Student: The target is a thioesterase from Sneathiella: MSGYMESYRGQVLMRECDLLGHMNIQYYGARISLAMCNMFHVIGLDPDDLKNGKRGLAVVHQDSRYVAELHAGDIIHMESAVVGSSERTVTIDHRLYNSVDDGLVFSSRMTSAYMDLESRKAIPLSDAIRHKVAELKIDGEDAA

The starting minibinder is: NDDDDDNRYTKIFTAEEVEEIAEENEDDPDFTSFDLANVLRFRALKKFGIDGGEFTVRLTPLPDGSFVVVVTVR

The predicted pose of the binder on its target:
Amino acid sequence: MSGYMESYRGQVLMRECDLLGHMNIQYYGARISLAMCNMFHVIGLDPDDLKNGKRGLAVVHQDSRYVAELHAGDIIHMESAVVGSSERTVTIDHRLYNSVDDGLVFSSRMTSAYMDLESRKAIPLSDAIRHKVAELKIDGEDAA
Amino acid sequence: NDDDDDNRYTKIFTAEEVEEIAEENEDDPDFTSFDLANVLRFRALKKFGIDGGEFTVRLTPLPDGSFVVVVTVR
Repeated sequence: MSGYMESYRGQVLMRECDLLGHMNIQYYGARISLAMCNMFHVIGLDPDDLKNGKRGLAVVHQDSRYVAELHAGDIIHMESAVVGSSERTVTIDHRLYNSVDDGLVFSSRMTSAYMDLESRKAIPLSDAIRHKVAELKIDGEDAA
Repeated sequence: NDDDDDNRYTKIFTAEEVEEIAEENEDDPDFTSFDLANVLRFRALKKFGIDGGEFTVRLTPLPDGSFVVVVTVR
């Protein structure tokens, strides 16, 4: 789909599954953290600012939908799109798929505030982030 | 009936509970706000006995440092 990009690809591990071979639900969300690391670069966050602890993103709102089971050894991938923004926030939609059949298994729409970690305040998106977000953002009908 | 509907469940994590989770993970420099949200979401699902099926979870931090987690089962 236009505007969605692969932000993570991996495999369901046996240690993430119960005795019946089903992936425990706690591990679905871990893929969001990995996908967001890739999306940081895409949306123009300066990696030096992230590593030196000057900047970060803080969850302001998150809606997640758990749709289908995964099993040990399944190949999975996350697709992510920028679907909204404000002066201080970016909203990214993450969709996790079973890569074998392209079935949606989990989705999460997350609004995150751009943070000055020293002052612990939300601050306006940097010009770099604002420009990248405007370039990448899907038109509003897909943001709903 | 109690405060929860049959298909909707709400857990409020106090700011103190949230800080305890952050302290438990202070040795992990890669632990972020996203990981905190993942932990809170899982603890709410575990509290409500939800381990499969189709459901949604809404997570909202409040200004006092607490988090509201609402689980809706389909």

Tutor: All structures and binding effects here are predicted, not measured.

Student: How would changing the binder's phenylalanine 42 to tyrosine and phenylalanine 55 to lysine affect engagement?

Tutor: Predicted engagement strengthens, making this design the baseline. On the binder's helix, Tyr42 still touches target Gln26 and adds Ile25. On its strand, Lys55 gives up target Ile25 but keeps packing and backbone pairing with Tyr66. Either substitution could be responsible.

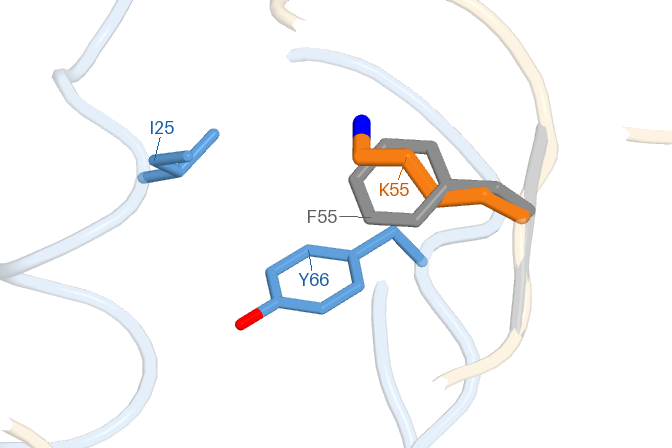
Phenylalanine 55 to lysine near target Ile25 and Tyr66, with the old side chain gray, the new orange and target residues blue. Here and below, any dashes link polar atoms that lie close in one sampled model; some don't hold up in repeat predictions, and the text doesn't count them.

Student: How would you categorise phenylalanine 34 to tryptophan with threonine 60 to isoleucine?

Tutor: As sharply reducing predicted affinity. Trp34 meets the same hydrophobic patch, target Met36, Phe40, Leu57, Val59 and Met110, perhaps fitting less comfortably. Ile60 cannot make threonine's hydrogen bond to target His61.

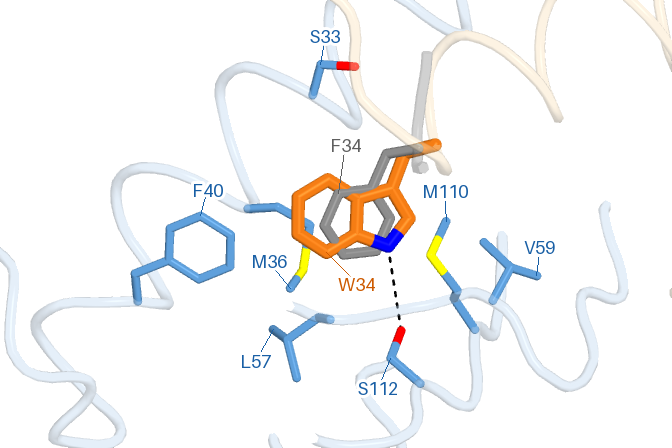
Phenylalanine 34 to tryptophan among target Met36, Phe40, Leu57, Val59 and Met110.

Student: Which binds more tightly, the baseline or serine 33 to glycine with leucine 45 to alanine?

Tutor: The baseline, by a wide computed margin. Binder Ser33 touches target Ala58 and hydrogen-bonds to Val59's backbone; glycine does neither. Ala45 loses target Tyr66 and hardly reaches Ile25. Both losses probably loosen the helix's hold.

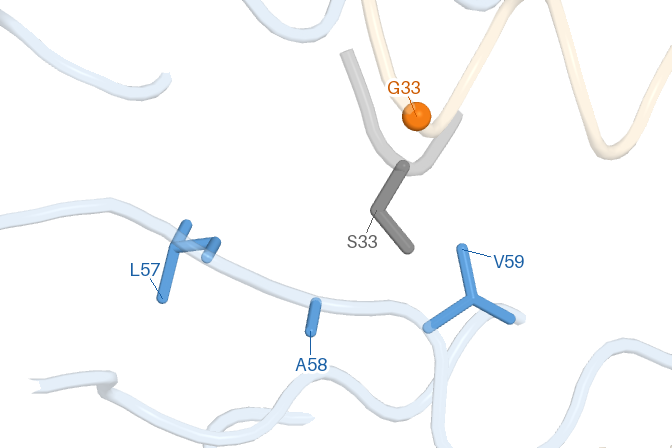
Serine 33 to glycine beside target Leu57, Ala58 and Val59.

Student: Does aspartate 35 to glutamate with glycine 53 to tyrosine improve recognition?

Tutor: Yes, predicted recognition improves, and both join the baseline. Glu35 preserves a hydrogen bond to target Ser33. In the binder's loop, where glycine made little contact, Tyr53 lies along target Tyr66 through Glu69 and hydrogen-bonds to Tyr28. Their individual contributions are unresolved.

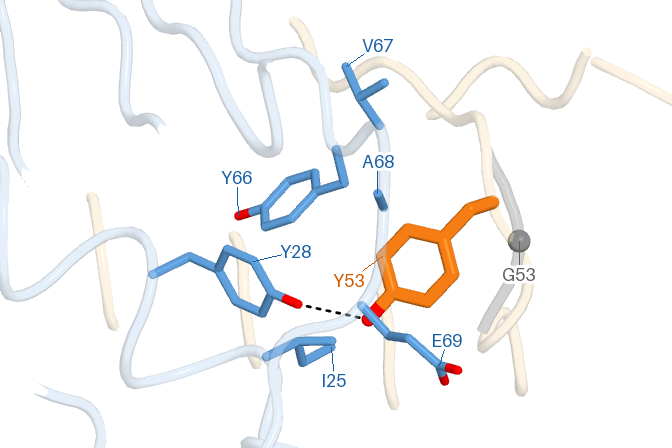
Glycine 53 to tyrosine near target Tyr28 and Tyr66 through Glu69.

Student: What do tyrosine 53 to leucine and threonine 56 to serine do to engagement?

Tutor: They greatly weaken it in the model. Leu53 loses target Tyr28 and Tyr66. Ser56 still touches target Arg65, but binder Glu54 loses its salt bridge there. The damage could come from either site.

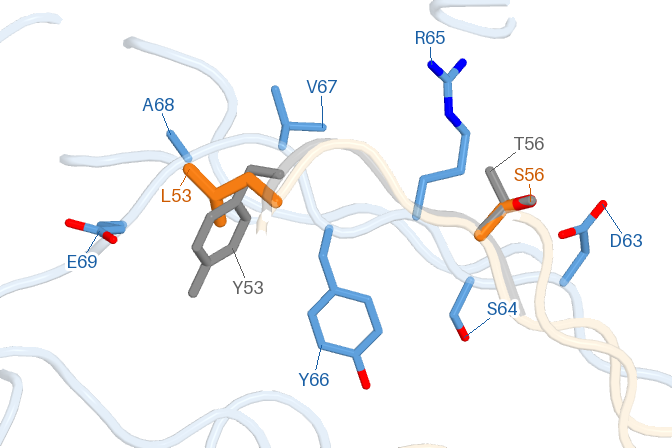
Tyrosine 53 to leucine and threonine 56 to serine along target Asp63 through Glu69.

Student: What category fits threonine 32 to glycine with proline 61 to alanine?

Tutor: Affinity-enhancing, by prediction, so both carry forward. Binder loop position 32 makes no lasting contact either way. Ala61 still touches target Val60 and adds a backbone hydrogen bond to it. Alanine has the amide hydrogen proline lacks, which plausibly extends the strand pairing.

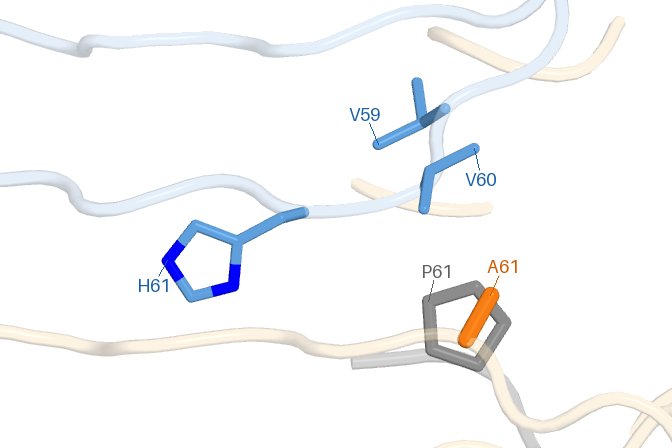
Proline 61 to alanine beside target Val59, Val60 and His61.

Student: How does arginine 41 to tyrosine with lysine 55 to tryptophan compare with the baseline?

Tutor: The baseline is expected to bind far more tightly. Helix residue Arg41 hydrogen-bonds to target Gln62 and Tyr66, whereas tyrosine only grazes Ile25 and Phe106. Trp55 adds target Phe106, but binder Tyr53 loses its hydrogen bond. The extra packing apparently cannot compensate.

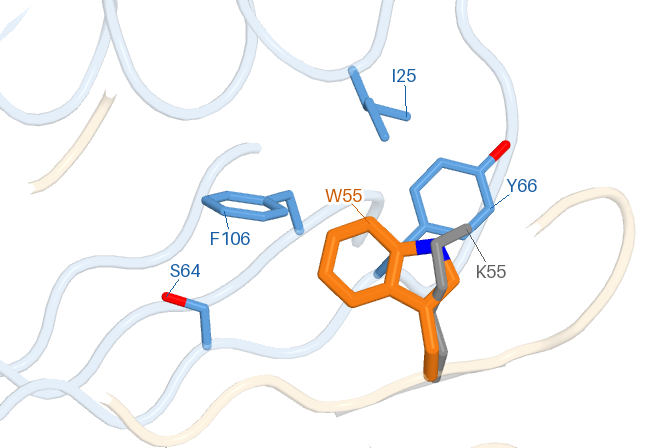
Lysine 55 to tryptophan near target Ile25, Tyr66 and Phe106.

Student: Is recognition better with leucine 45 to phenylalanine and tyrosine 53 to lysine?

Tutor: No, modelled recognition worsens. Phe45 retains leucine's partners, target Ile25 and Tyr66, while binder Lys55 stops packing against them, possibly through crowding. Lys53 also sheds nearly all of tyrosine's contacts.

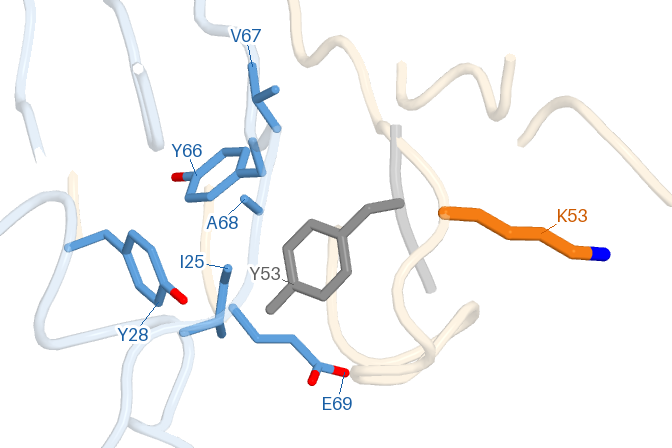
Tyrosine 53 to lysine near target Tyr28 and Tyr66 through Glu69.

Student: How would arginine 41 to tyrosine with threonine 56 to aspartate change engagement?

Tutor: Predicted engagement falls steeply. Tyr41 hydrogen-bonds to target Ser64 and Gln62's backbone, and Asp56 gains a salt bridge with target Arg65. However, binder positions 41, 45 and 53 lose contacts with target Tyr66. Both Tyr41 designs fare poorly, suggesting arginine matters, though neither isolates it.

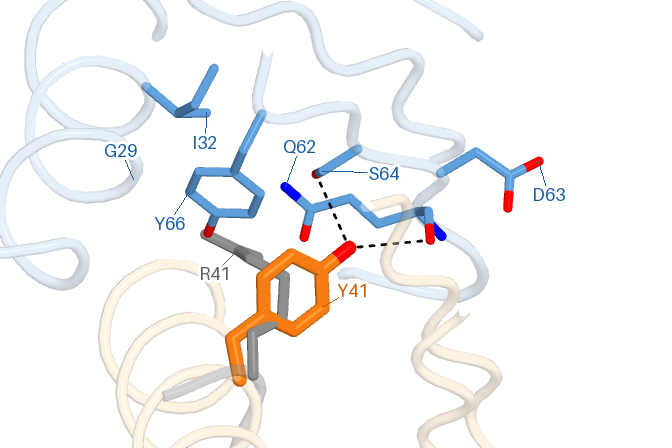
Arginine 41 to tyrosine near target Gln62, Ser64 and Tyr66.

Student: How would you classify tyrosine 42 to phenylalanine with tyrosine 53 to glycine?

Tutor: Roughly affinity-neutral in the predictions, so the baseline stays. Phe42 keeps target Ile25 and Gln26, while Gly53 loses almost every contact. The contacts don't explain this tie, which cautions against calling Tyr53 essential.

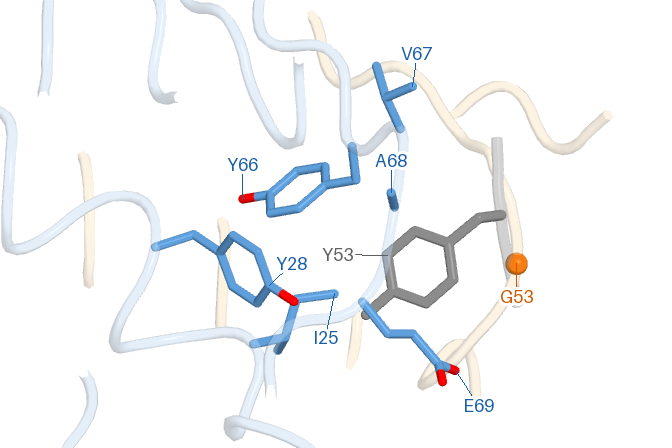
Tyrosine 53 to glycine near target Tyr28 and Tyr66 through Glu69.

Student: Which holds tighter, the baseline or glutamate 54 to proline with lysine 55 to methionine?

Tutor: Neither; they are predicted to be about equal, and the baseline stands. Pro54 trades the salt bridge with target Arg65 for packing. Met55 reproduces lysine's contacts with target Ile25 and Tyr66, suggesting the charge is dispensable.

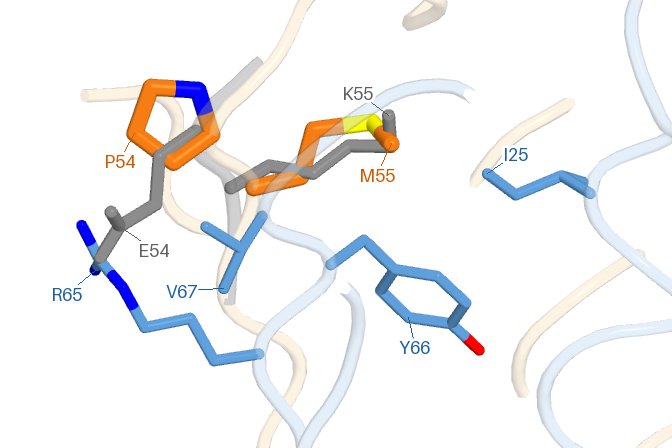
Glutamate 54 to proline and lysine 55 to methionine near target Ile25, Arg65 and Tyr66.

Student: Does asparagine 38 to phenylalanine with alanine 61 to tyrosine improve recognition?

Tutor: No, computed recognition is much worse. Phe38 rests against the target's helix at Gly29 and Ser33 but cannot make asparagine's hydrogen bond to the Gln26 backbone. Tyr61 keeps alanine's contacts with target Val60. Either ring may be hard to accommodate.

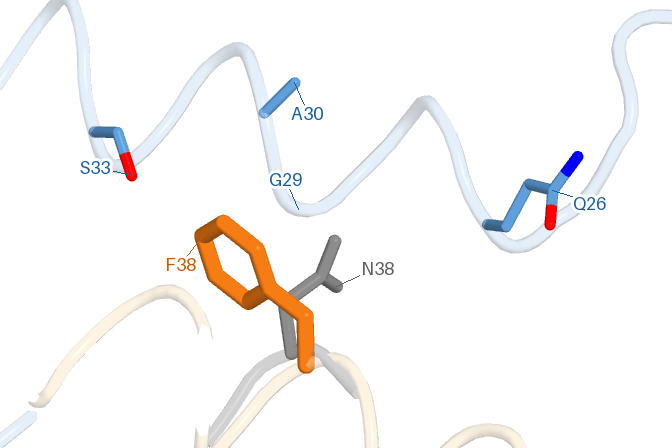
Asparagine 38 to phenylalanine near target Gln26, Gly29 and Ser33.

Student: How does engagement respond to lysine 55 to arginine with alanine 61 to glutamine?

Tutor: It is predicted to weaken. Arg55 keeps its backbone bond to target Tyr66 but no longer packs there or against Ile25. Gln61 maintains the contacts with target Val60, so the lost packing is the likelier cause.

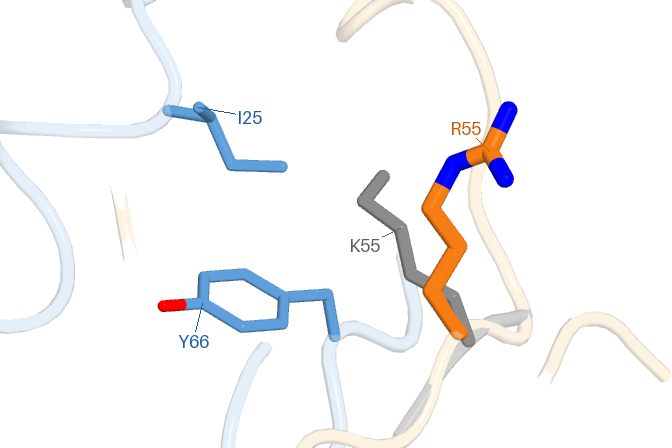
Lysine 55 to arginine beside target Ile25 and Tyr66.

Student: Where would you place alanine 37 to leucine with alanine 61 to tyrosine?

Tutor: As strongly affinity-reducing in the model. Leu37 touches target Gln62 as well as Val59, but binder Phe34 loses target Leu57, hinting that bulk displaces the helix. Tyr61 again keeps its contacts, yet may share the blame.

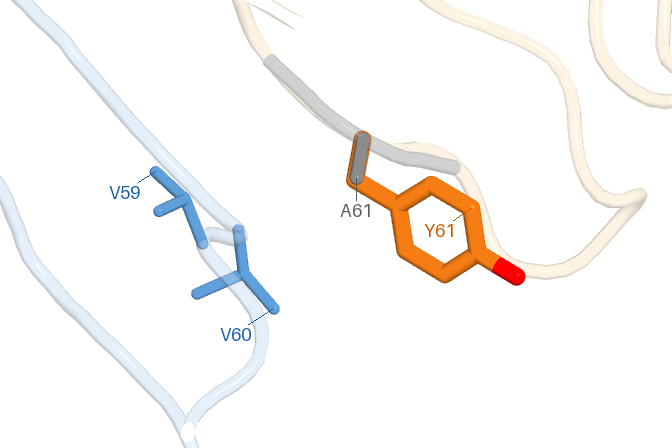
Alanine 61 to tyrosine beside target Val59 and Val60.

Student: Which binds better, the baseline or glutamate 35 to asparagine with threonine 56 to alanine?

Tutor: The predictions favor the baseline. Asn35 loses the hydrogen bond to target Ser33, and Ala56 only brushes target Arg65, where threonine packed. Either loss could matter.

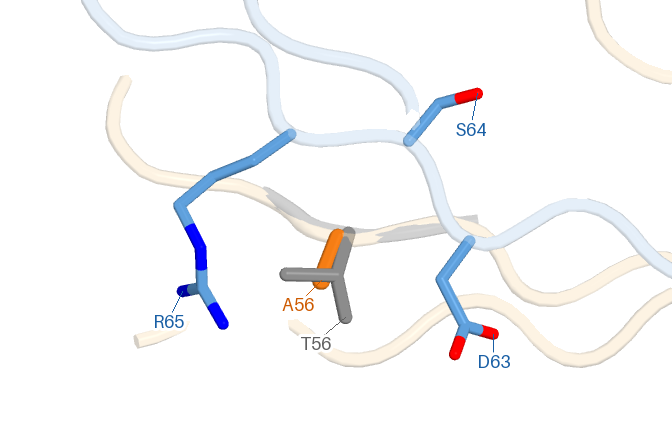
Threonine 56 to alanine near target Asp63, Ser64 and Arg65.

Student: Do lysine 55 to methionine and alanine 61 to leucine improve recognition?

Tutor: No, predicted recognition is essentially unchanged, and neither is kept. Met55 again preserves contacts with target Ile25 and Tyr66, as does Leu61 with target Val60. Binder position 61 apparently tolerates some extra size.

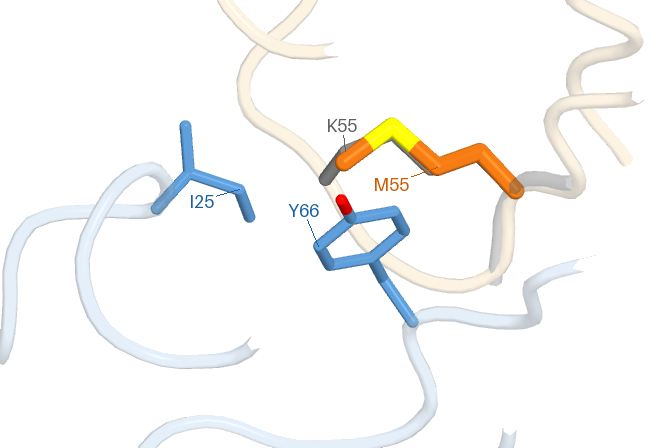
Lysine 55 to methionine beside target Ile25 and Tyr66.

Student: How would asparagine 38 to threonine with glutamate 54 to phenylalanine alter engagement?

Tutor: Modelled engagement weakens. Thr38 still touches target Gly29 but loses the bond to Gln26. Phe54 exchanges the salt bridge for a backbone bond to target Tyr66. The Pro54 design tolerates losing that bridge, so suspicion falls on Thr38 or the new ring.

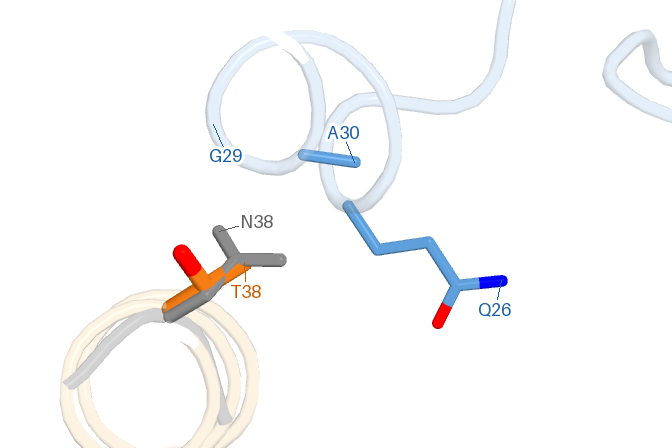
Asparagine 38 to threonine near target Gln26, Gly29 and Ala30.

Student: How would you categorise glutamate 35 to glutamine with alanine 37 to tyrosine?

Tutor: As greatly reducing expected affinity. Gln35 keeps the bond to target Ser33. Tyr37 hydrogen-bonds to target Val59's backbone, but the binder's own Ser33 loses its contacts and Phe34 loses target Leu57. Bulk at position 37 again seems to unsettle its neighbors.

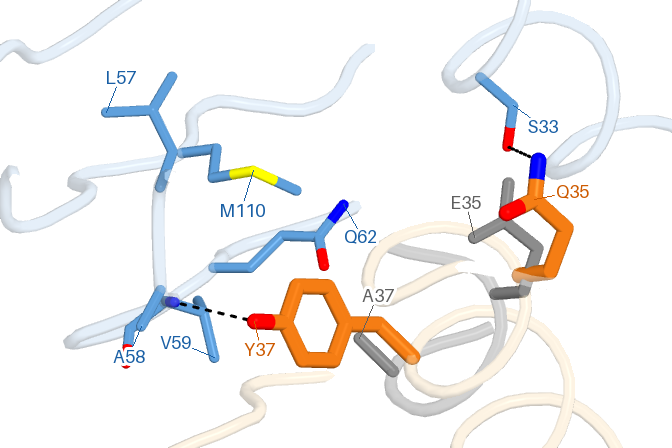
Glutamate 35 to glutamine and alanine 37 to tyrosine near target Ser33, Leu57, Ala58 and Val59.

Student: Which design is best overall?

Tutor: The one combining threonine 32 to glycine, aspartate 35 to glutamate, phenylalanine 42 to tyrosine, glycine 53 to tyrosine, phenylalanine 55 to lysine and proline 61 to alanine. It is predicted to bind far better than the start, with a confidently modelled interface.

Its sequence is: NDDDDDNRYTKIFTAEEVEEIAEENEDDPDFGSFELANVLRYRALKKFGIDGYEKTVRLTALPDGSFVVVVTVR

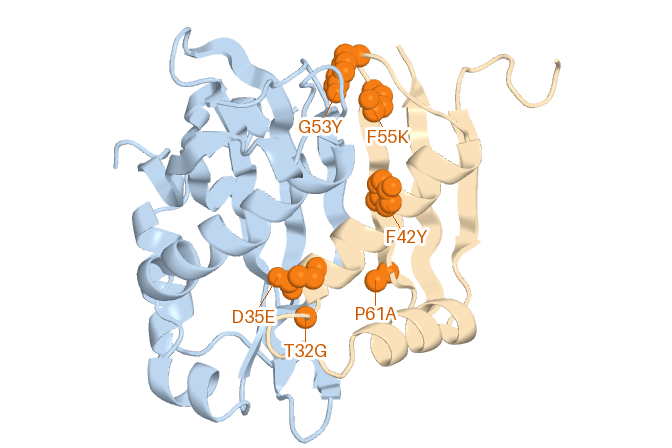
The final complex, with the target pale blue, the binder pale orange and side chains that differ from the start as orange spheres.

Student: What does this target want from a binder?

Tutor: The predictions favor a paired strand supported by a closely fitted helix. Binder positions 55, 57, 59 and 61 make backbone bonds with target Tyr66, Ser64, Gln62 and Val60. They suit flexible lysine or methionine at 55 and alanine or leucine at 61. Between them, binder Thr56 packs against target Arg65, and binder Arg58 forms a salt bridge with target Asp63.

On the binder's helix, the favored arrangement puts Phe34 in the hydrophobic patch, keeps position 37 small, and takes hydrogen bonds from Ser33, Glu35, Asn38 and Arg41. An aromatic ring at 42 and Leu45 cover target Ile25. Binder Tyr53 adds loop contacts but appears dispensable in at least one setting.

The predictions discourage tryptophan at 34, bulk at 37, tyrosine at 41, proline or tyrosine at 61, replacing Asn38, and trimming positions 33, 45 or 56. Because the substitutions come in pairs, each single-position preference remains an inference.